The target, the Bacillaceae cell division protein DivIVA: MKYFTVEEANQLLPVIIRELEALQQLQLSFVKFYDQLEKLRLSDNPPDEDFFVLESKLDFMEMEAQSYIHNIHAFGAELKDIHAGLVDFPAMIENEEVLLCWRQGEPAITHYHGIEEGYTNRKSLEN

The starting antibody Fv: VH: QVQLVQSGAEVKKPGASVKVSCKAFGYTFTSFYIHWVRQAPGQGLEWVGWINPQSGDTNYAQKFQGRVTMTRDTSISTAYMELSRLRSDDTAVYYCARSLTIFLPMNIWGQGTMVTVSS VL: DIQMTQSPSSVSASVGDRVTIACRASESVLEALNWYQQRPGKAPQLLIYAASSLQSGVPSRFSGSGSGTDFTLTINSLQPEDFATYYCQQDPYANSTFGGGTKLEIK

Predicted complex (target, then binder):
């Protein structure tokens, strides 16, 4: 397991943001196309080609989504919430394992919480 | 047919732990998230968390953080939820549910597992 | 956390009636609002996702509308199998929250 310093985690934020934004955009598009597929399933005598094209598109989008999630985790970060943009980074503070906590829109990492805590219990890194 | 089958009812004392299983049938287990939702007697639904069976990644509701552990065994297409330090207000039916897709909510639900916590 | 408030908590209606159930979020959830039906003694079943999209196999007498904070489930021409409890849910992927439920009973 990789433990981050605040500086190391901050240096990853631009890459994490890119993956996260791609994932968020994909989520919006996926819901739209899934609705089209379900409407096609309920229609009388749906064309096989149209059904196949939509299914293939959705399958590819699912694979893309898993790839973006994998990339975030491969950096050693932990994606906690796609919509809110919540990402944690494992760290050690005073020989205790903690999670550095970042929410999309924050310019840098300024908070952390214990392994058994979450966003609402996060503490400031500054004393 | 796509189906989730849960383990049987459990009776536990306060302070104990319980582990509920959820076995998947009829689909590729690792392609969809498994959620856990509970319902106390006469009460509404309460989301506990999810697990991604492919990676083992989890996300828990804040209320359960530190007391719940979700795991899976991909070789037998089974997800698990373990709740520790049980209290009487943990008495509920615990459901597992599969997401419709990675981005959509739960469509396939297990039958539920009654967990009773009493002295 | 976003709080989901359902109203009414219960409603009595007859077969053939039109019923509306409201759900309000404490913060905007855009269109990330889902509806579930739970018949007595059964697991919940998804009815509507993304505020207004009907899940496959759900009868067209069910419809959803709304965006932001205010959402409505409408059931046209109630059938005997529709007497159940209905839940709204905010679920943008993770950190889900359910409403308190609305019980629909036979008058």
């Amino acid at each position: 397991m990789k433990y981050f310093t605040v500086e190391e985690a901050n240096q990853l934020l631009p890459v994490i943001i890119r993956e996260l934004e791609a994932l968020q955009q994909l989520q919006l598009s996926f819901v739209k196309f899934y609705d089209q597929l379900e409407k096609l399933r309920l229609s009388d005598n749906p064309p096989d080609e149209d059904f196949f094209v939509l299914e293939s598109k959705l399958d590819f989008m699912e694979m893309e989504a898993q790839s973006y999630i994998h990339n975030i985790h491969a950096f050693g970060a932990e994606l906690k919430d796609i919509h809110a943009g919540l990402v944690d980074f494992p760290a050690m503070i005073e020989n205790e394992e903690v999670l550095l906590c970042w929410r999309q829109g924050e310019p840098a990492i300024t908070h952390y919480h214990g392994i058994e805590e979450g966003y609402t219990n996060r503490k400031s890194l500054e004393n | 047919q796509v189906q989730l089958v849960q383990s049987g009812a459990e009776v536990k004392k306060p302070g104990a732990s319980v582990k509920v299983s959820c076995k998947a049938f009829g689909y590729t287990f690792t392609s969809f998230y498994i959620h856990w939702v509970r319902q106390a007697p006469g009460q509404g639904l309460e989301w506990v968390g999810w697990i991604n069976p492919q990676s083992g990644d989890t996300n828990y509701a804040q209320k359960f953080q530190g007391r719940v552990t979700m795991t899976r065994d991909t070789s037998i297409s089974t997800a698990y939820m373990e709740l520790s330090r049980l209290r009487s207000d943990d008495t509920a039916v615990y459901y597992c549910a599969r997401s419709l897709t990675i981005f959509l909510p739960m469509n396939i639900w297990g039958q539920g597992t009654m967990v009773t916590v009493s002295s | 956390d976003i709080q989901m408030t359902q109203s009414p908590s219960s409603v009595s209606a007859s077969v053939g009636d039109r019923v509306t159930i409201a759900c309000r979020a404490s913060e905007s959830v855009l269109e990330a609002l889902n509806w579930y039906q739970q018949r007595p003694g059964k697991a919940p079943q998804l009815l509507i996702y993304a505020a207004s999209s009907l899940q496959s196999g759900v009868p067209s007498r069910f419809s959803g509308s709304g965006s932001g904070t205010d959402f409505t489930l409408t059931i046209n021409s109630l059938q005997p199998e529709d007497f159940a409890t209905y839940y709204c849910q905010q679920d943008p992927y993770a950190n889900s929250t359910f409403g308190g439920g609305t019980k629909l009973e036979i008058k």

The site combined a helical surface, including Phe30, Tyr34, Glu62 and Ile69, with a neighbouring loop carrying Ile82 and His83. CDR-H3 lay against the helices, with VH Phe103 among Leu23, Leu26, Gln27, Phe30 and Ala65, while CDR-L3 met the loop. Binder residues are marked VH or VL, unmarked residues are the target's, and numbering is sequential along each chain. All structures and binding outcomes here were predicted by a model, and none was measured.

The first mutant carried VL A94R in CDR-L3, where the alanine only grazed Lys80 and Asp81. The predicted outcome was a loss of affinity, so the starting design stood. The complex could not be placed reliably, though a long, positive side chain would plausibly sit badly beside Lys80.

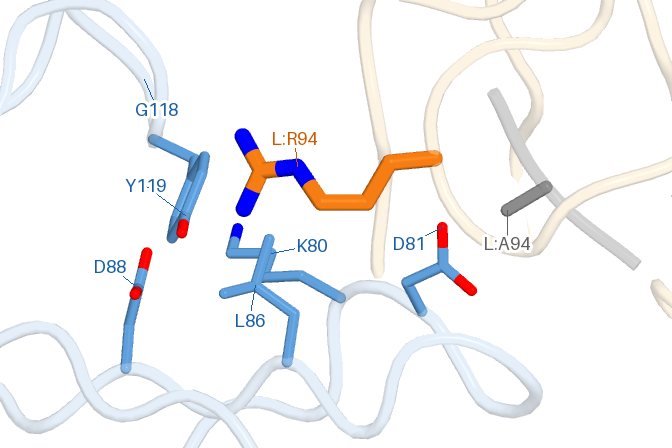
VL A94R is laid onto the earlier design's pose near target Lys80 and Asp81, with the old side chain gray, the new one orange and target residues blue. Each close-up shows one of several predicted models, with close polar atoms joined by dashes; a bond that most other predictions lack is treated as absent in the text.

VL S53Y replaced a CDR-L2 serine that just reached Asp35. This sequence was predicted to bind more tightly and became the best design so far. The tyrosine lay against both Val31 and Asp35, and VH Gln62 picked up a contact with Glu116. The ring probably covered helical surface that serine was too short to reach.

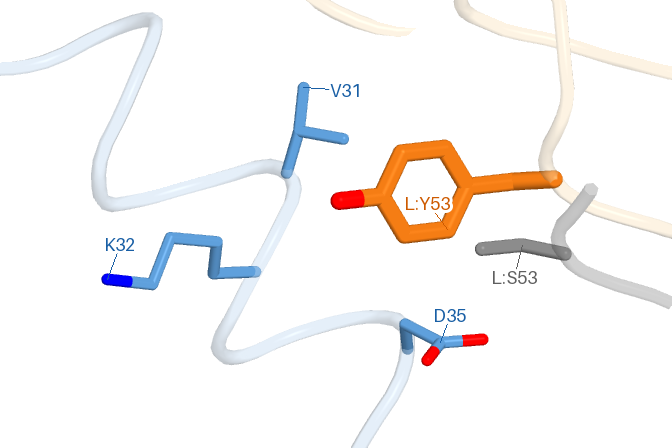
VL S53Y is shown with target Val31, Lys32 and Asp35.

On that background, VH I102L altered a CDR-H3 isoleucine resting on Ala65 and Ile69. Compared with the best design so far, it produced looser predicted binding. The leucine held no consistent contact with the target, although VL Tyr49 gained one with Val31. Since the two side chains are isomers, the fit seemed to depend on where the chain branched.

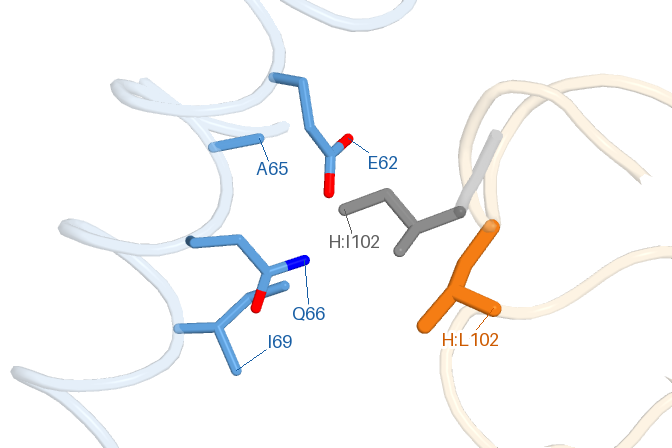
VH I102L is shown with target Glu62, Ala65 and Ile69.

VL Y53H exchanged the tyrosine on Val31 and Asp35 for a smaller ring. This mutant roughly matched the best design so far in predicted binding, and the tyrosine stayed. Histidine kept Val31 but gave up Asp35, and VH Gln62 lost its hydrogen bond to the Gly118 backbone. A ring against Val31 was apparently the useful feature.

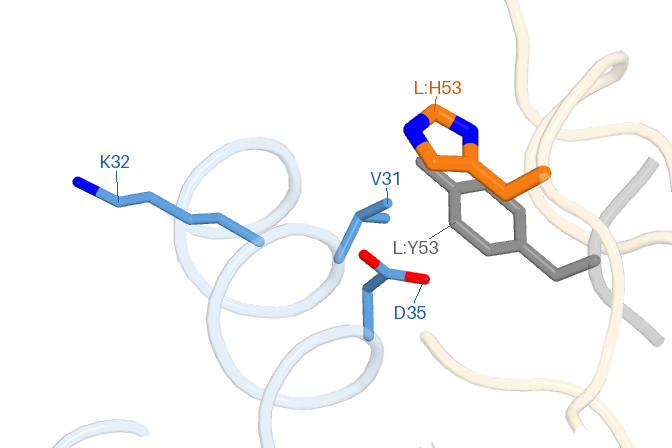
VL Y53H appears beside target Val31, Lys32 and Asp35.

In CDR-L3, VL Y93D replaced a tyrosine nestled against Ile69, Leu79 and Ile82. Predicted affinity fell, and no dependable binding geometry emerged. A short carboxylate would be a poor substitute for a ring among these aliphatic side chains, being costly to strip of water.

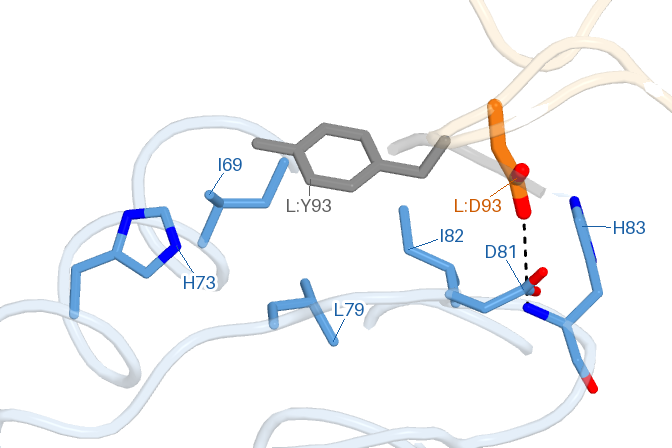
VL Y93D is drawn with target Ile69, Leu79 and Ile82.

VL S56H changed a CDR-L2 serine in glancing contact with Glu38 and Leu42. Its computed affinity came out behind that of the best design so far. The histidine leaned on Leu42 but did not engage Glu38. Serine had hydrogen-bonded to that glutamate in the starting model, so a small hydroxyl may have suited this spot, though the contacts did not settle the matter.

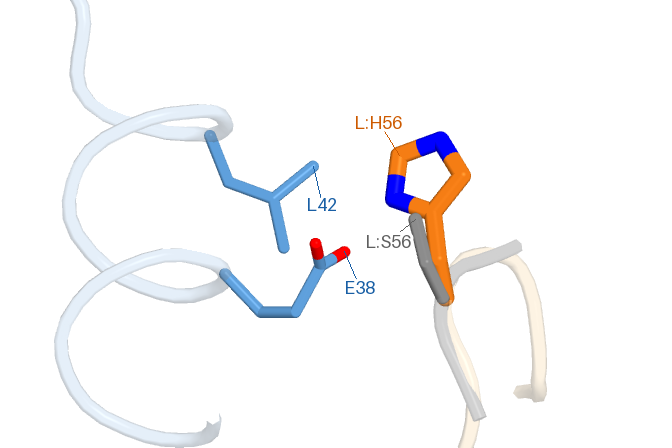
VL S56H is shown with target Glu38 and Leu42.

VH I102Y put an aromatic ring in place of the isoleucine on Ala65 and Ile69. The prediction was a large loss of affinity. The model found no convincing arrangement for the complex, perhaps because the space against this helix could not accommodate a tyrosine.

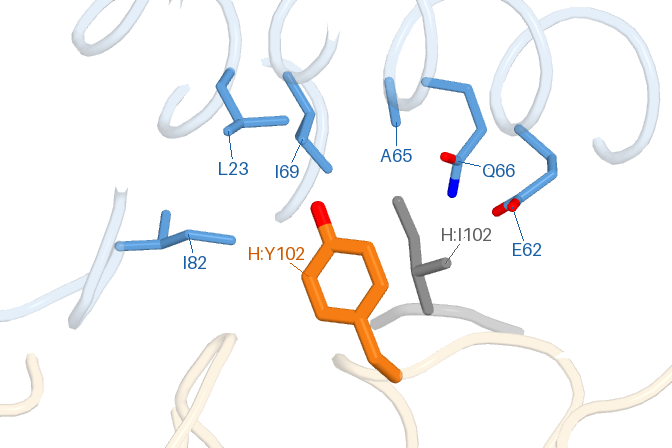
VH I102Y appears among target Glu62, Ala65, Gln66 and Ile69.

VH I102R offered the same Ala65 and Ile69 surface a long, charged side chain. This sequence was predicted to bind more loosely. The arginine formed a salt bridge with Glu62, VH Tyr33 also engaged Glu62, and VH Phe103 reached Ile82. However, the isoleucine's packing was gone, and VH Gln62 let go of Glu116 and Glu117. The ion pair apparently could not repay those losses.

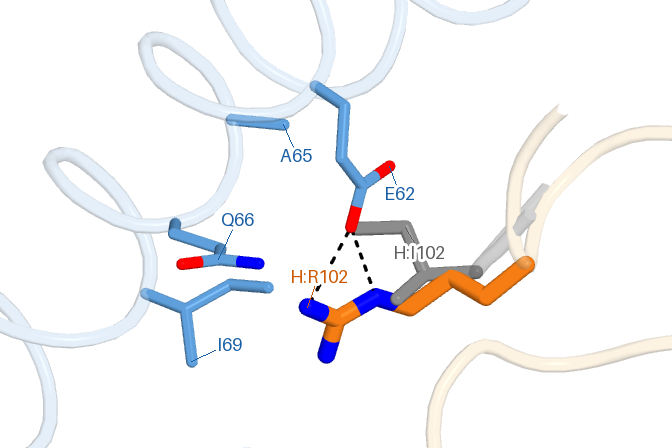
VH I102R is drawn with target Glu62, Ala65 and Ile69.

VH I102N swapped the isoleucine against Ala65 and Ile69 for a polar residue of similar size. It produced far looser predicted binding than the best design so far. There was no trustworthy model of the contacts, but an amide would probably gain little on a nonpolar patch in exchange for the water it shed.

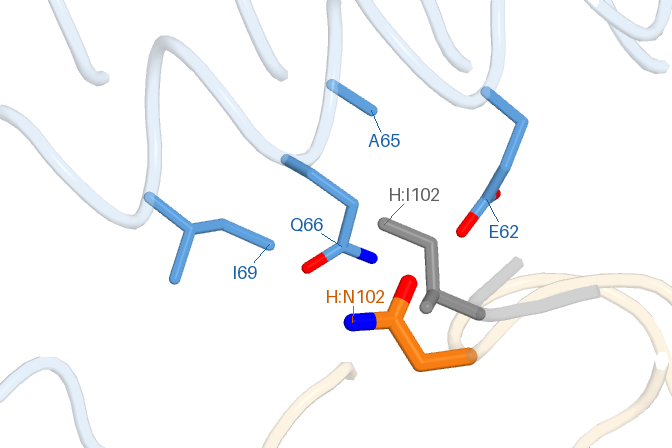
VH I102N is shown with target Ala65, Gln66 and Ile69.

VL A94F enlarged the CDR-L3 alanine, which in the best design so far rested on Lys80. This mutant far outperformed that design in predicted binding, and the edit was carried forward with VL S53Y. The phenylalanine contacted Ile69, Leu79, Lys80 and Ile82, probably filling a hydrophobic hollow that alanine had left open. VL Pro92 came off Asp81 and VL Tyr93 off Leu79, while VL Ile2 gained Ala84 and VL Glu27 engaged Arg103 and Tyr119, suggesting that VL had resettled on the target.

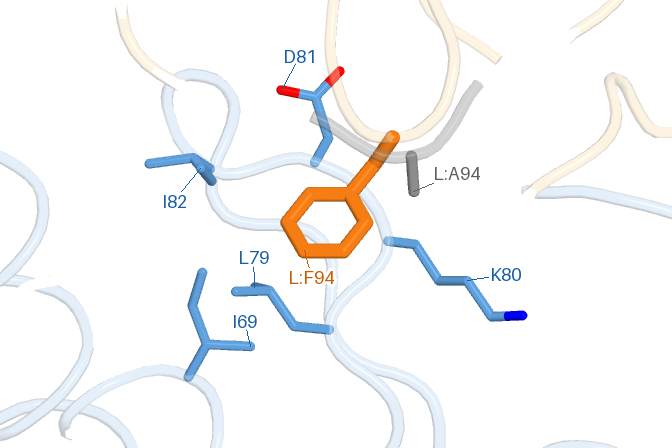
VL A94F appears among target Ile69, Leu79, Lys80 and Ile82.

VL Y49G removed a framework side chain that lay across Val31 and Tyr34. Predicted affinity fell steeply, and the binding geometry became uncertain. Glycine could supply none of the ring's packing and may also have loosened the backbone leading into CDR-L2.

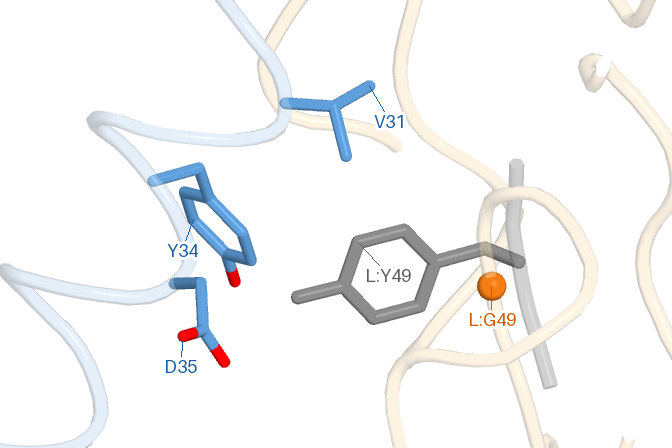
VL Y49G is drawn with target Val31, Tyr34 and Asp35.

In CDR-L1, VL A32Q lengthened an alanine that touched His83. Its modelled affinity came out behind that of the best design so far. The glutamine kept His83 and hydrogen-bonded to Gln27, and new contacts formed elsewhere with Glu62, Ile82 and Tyr34. Yet CDR-H3 lost the packing of VH Leu100 on Tyr34, VH Thr101 on Glu62 and VH Phe103 on Ala65, so the extra bulk may have disturbed that loop's seating.

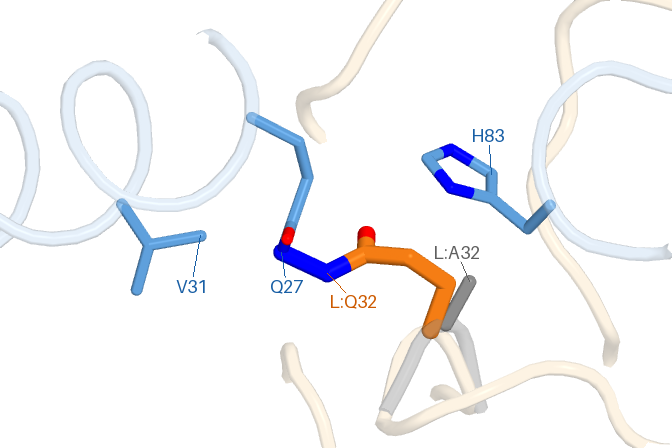
VL A32Q is shown with target Gln27, Val31 and His83.

VH T101S trimmed a methyl group from a CDR-H3 threonine lying against Phe30 and Glu62. The predicted outcome was a gain of affinity, making this the best design so far. The serine retained Phe30 and formed a hydrogen bond to Glu62. Without the methyl, the hydroxyl was presumably freer to turn toward the carboxylate.

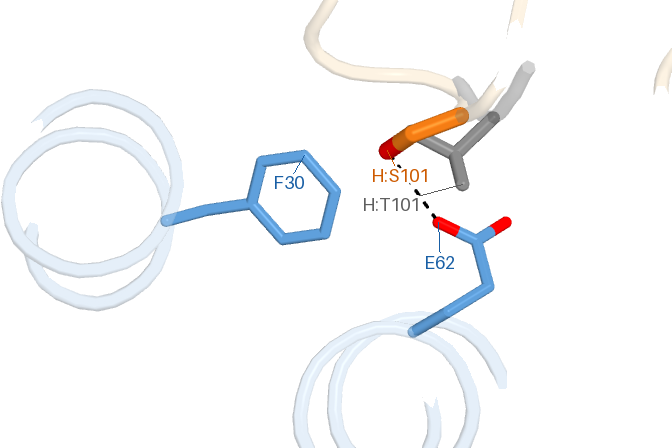
VH T101S appears beside target Phe30 and Glu62.

With that serine in place, VL A32N substituted a short amide for the alanine on His83. The sequence was predicted to bind more loosely. Asparagine stayed against His83 and hydrogen-bonded to it, but VL Gln90 lost its bond to Asp81. As with glutamine, a larger residue here seemed to gain a local bond at its neighbours' expense.

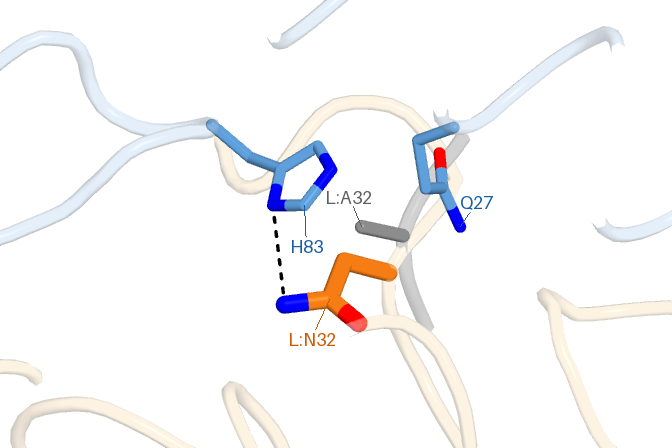
VL A32N is drawn with target Gln27 and His83.

VH I102S shortened the isoleucine, which now sat against Glu62 and Ala65 and made a backbone hydrogen bond to Glu62. The edit produced much looser predicted binding. Serine kept the backbone bond and added bonds to Glu62 and Gln66, but the packing vanished and VH Ser101 lost its own bond to Glu62. VL Phe94 also left Ile69, while VL Tyr93 moved onto Ile69 and Ile82. Together with the other substitutions here, this pointed to a need for both the shape and the nonpolar character of isoleucine.

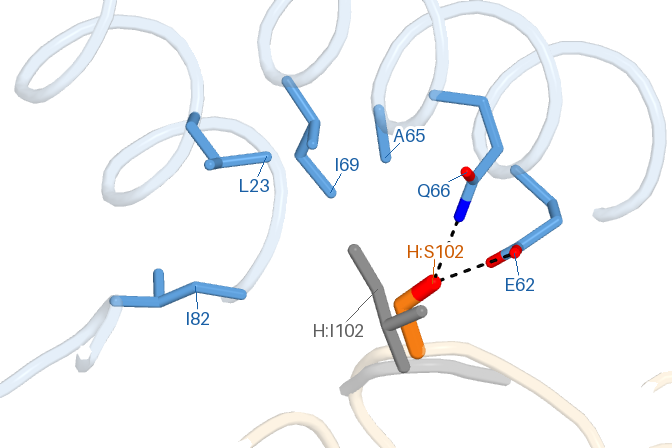
VH I102S is shown with target Glu62, Ala65, Gln66 and Ile69.

VL L30R replaced a CDR-L1 leucine touching Gln24 and His83. The mutant about matched the best design so far in predicted binding and was not kept. Arginine stayed against Gln24 and hydrogen-bonded to it, to Gln104 and to the His83 backbone. Those bonds probably just offset the lost His83 packing and the cost of ordering a flexible side chain.

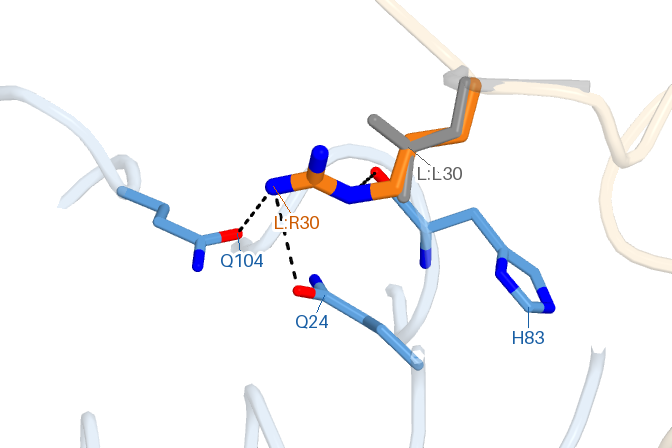
VL L30R appears with target Gln24, His83 and Gln104.

VH L100E put an acid in place of the CDR-H3 leucine on Tyr34. Predicted affinity stayed about level, and the leucine was retained. The glutamate still lay against Tyr34 and added a hydrogen bond to it, while VL Tyr93 gained Ile69. Its charge came close to Glu38, however, and repulsion may have cancelled the benefit.

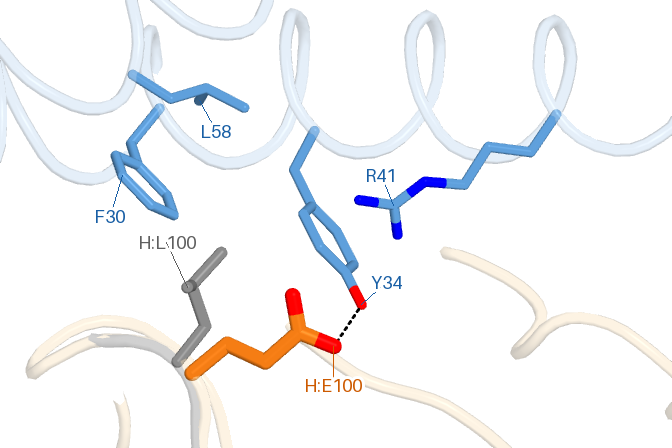
VH L100E is drawn with target Phe30, Tyr34, Arg41 and Leu58.

The best design overall combined VL S53Y, VL A94F and VH T101S, and ranked far above the start in predicted binding: VH: QVQLVQSGAEVKKPGASVKVSCKAFGYTFTSFYIHWVRQAPGQGLEWVGWINPQSGDTNYAQKFQGRVTMTRDTSISTAYMELSRLRSDDTAVYYCARSLSIFLPMNIWGQGTMVTVSS VL: DIQMTQSPSSVSASVGDRVTIACRASESVLEALNWYQQRPGKAPQLLIYAASYLQSGVPSRFSGSGSGTDFTLTINSLQPEDFATYYCQQDPYFNSTFGGGTKLEIK

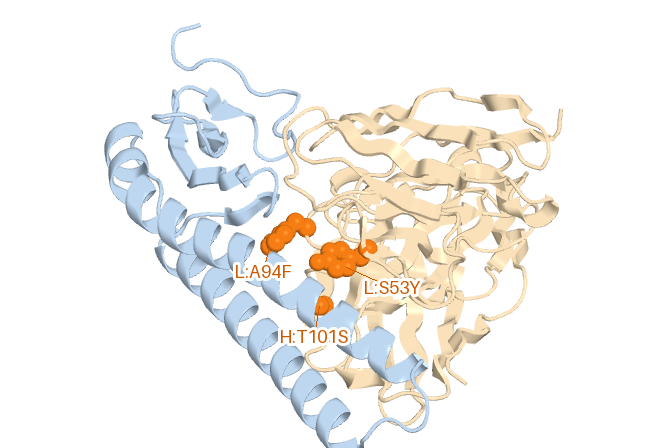
The whole final complex is shown with the target pale blue, the binder pale orange and the side chains that differ from the start as orange spheres.

Against this target, the predictions favored well-fitted nonpolar packing. They preferred phenylalanine at VL 94 against Ile69, Leu79 and Ile82, tyrosine beside it at VL 93, and rings over Val31, with tyrosine at VL 49 and either tyrosine or histidine at VL 53. In CDR-H3 they favored isoleucine at VH 102 and a serine at VH 101 bonded to Glu62. VH Phe103 made broad contact with the helices, although it was never varied.

Small residues did best at VL 32 and VL 56, whereas VL 30 tolerated arginine and VH 100 glutamate without benefit. The predictions argued against arginine at VL 94, aspartate at VL 93, stripping the ring from VL 49, and any tested replacement of VH Ile102. Extra hydrogen bonds or salt bridges did not improve predicted binding when they displaced close packing or a neighbour's bond.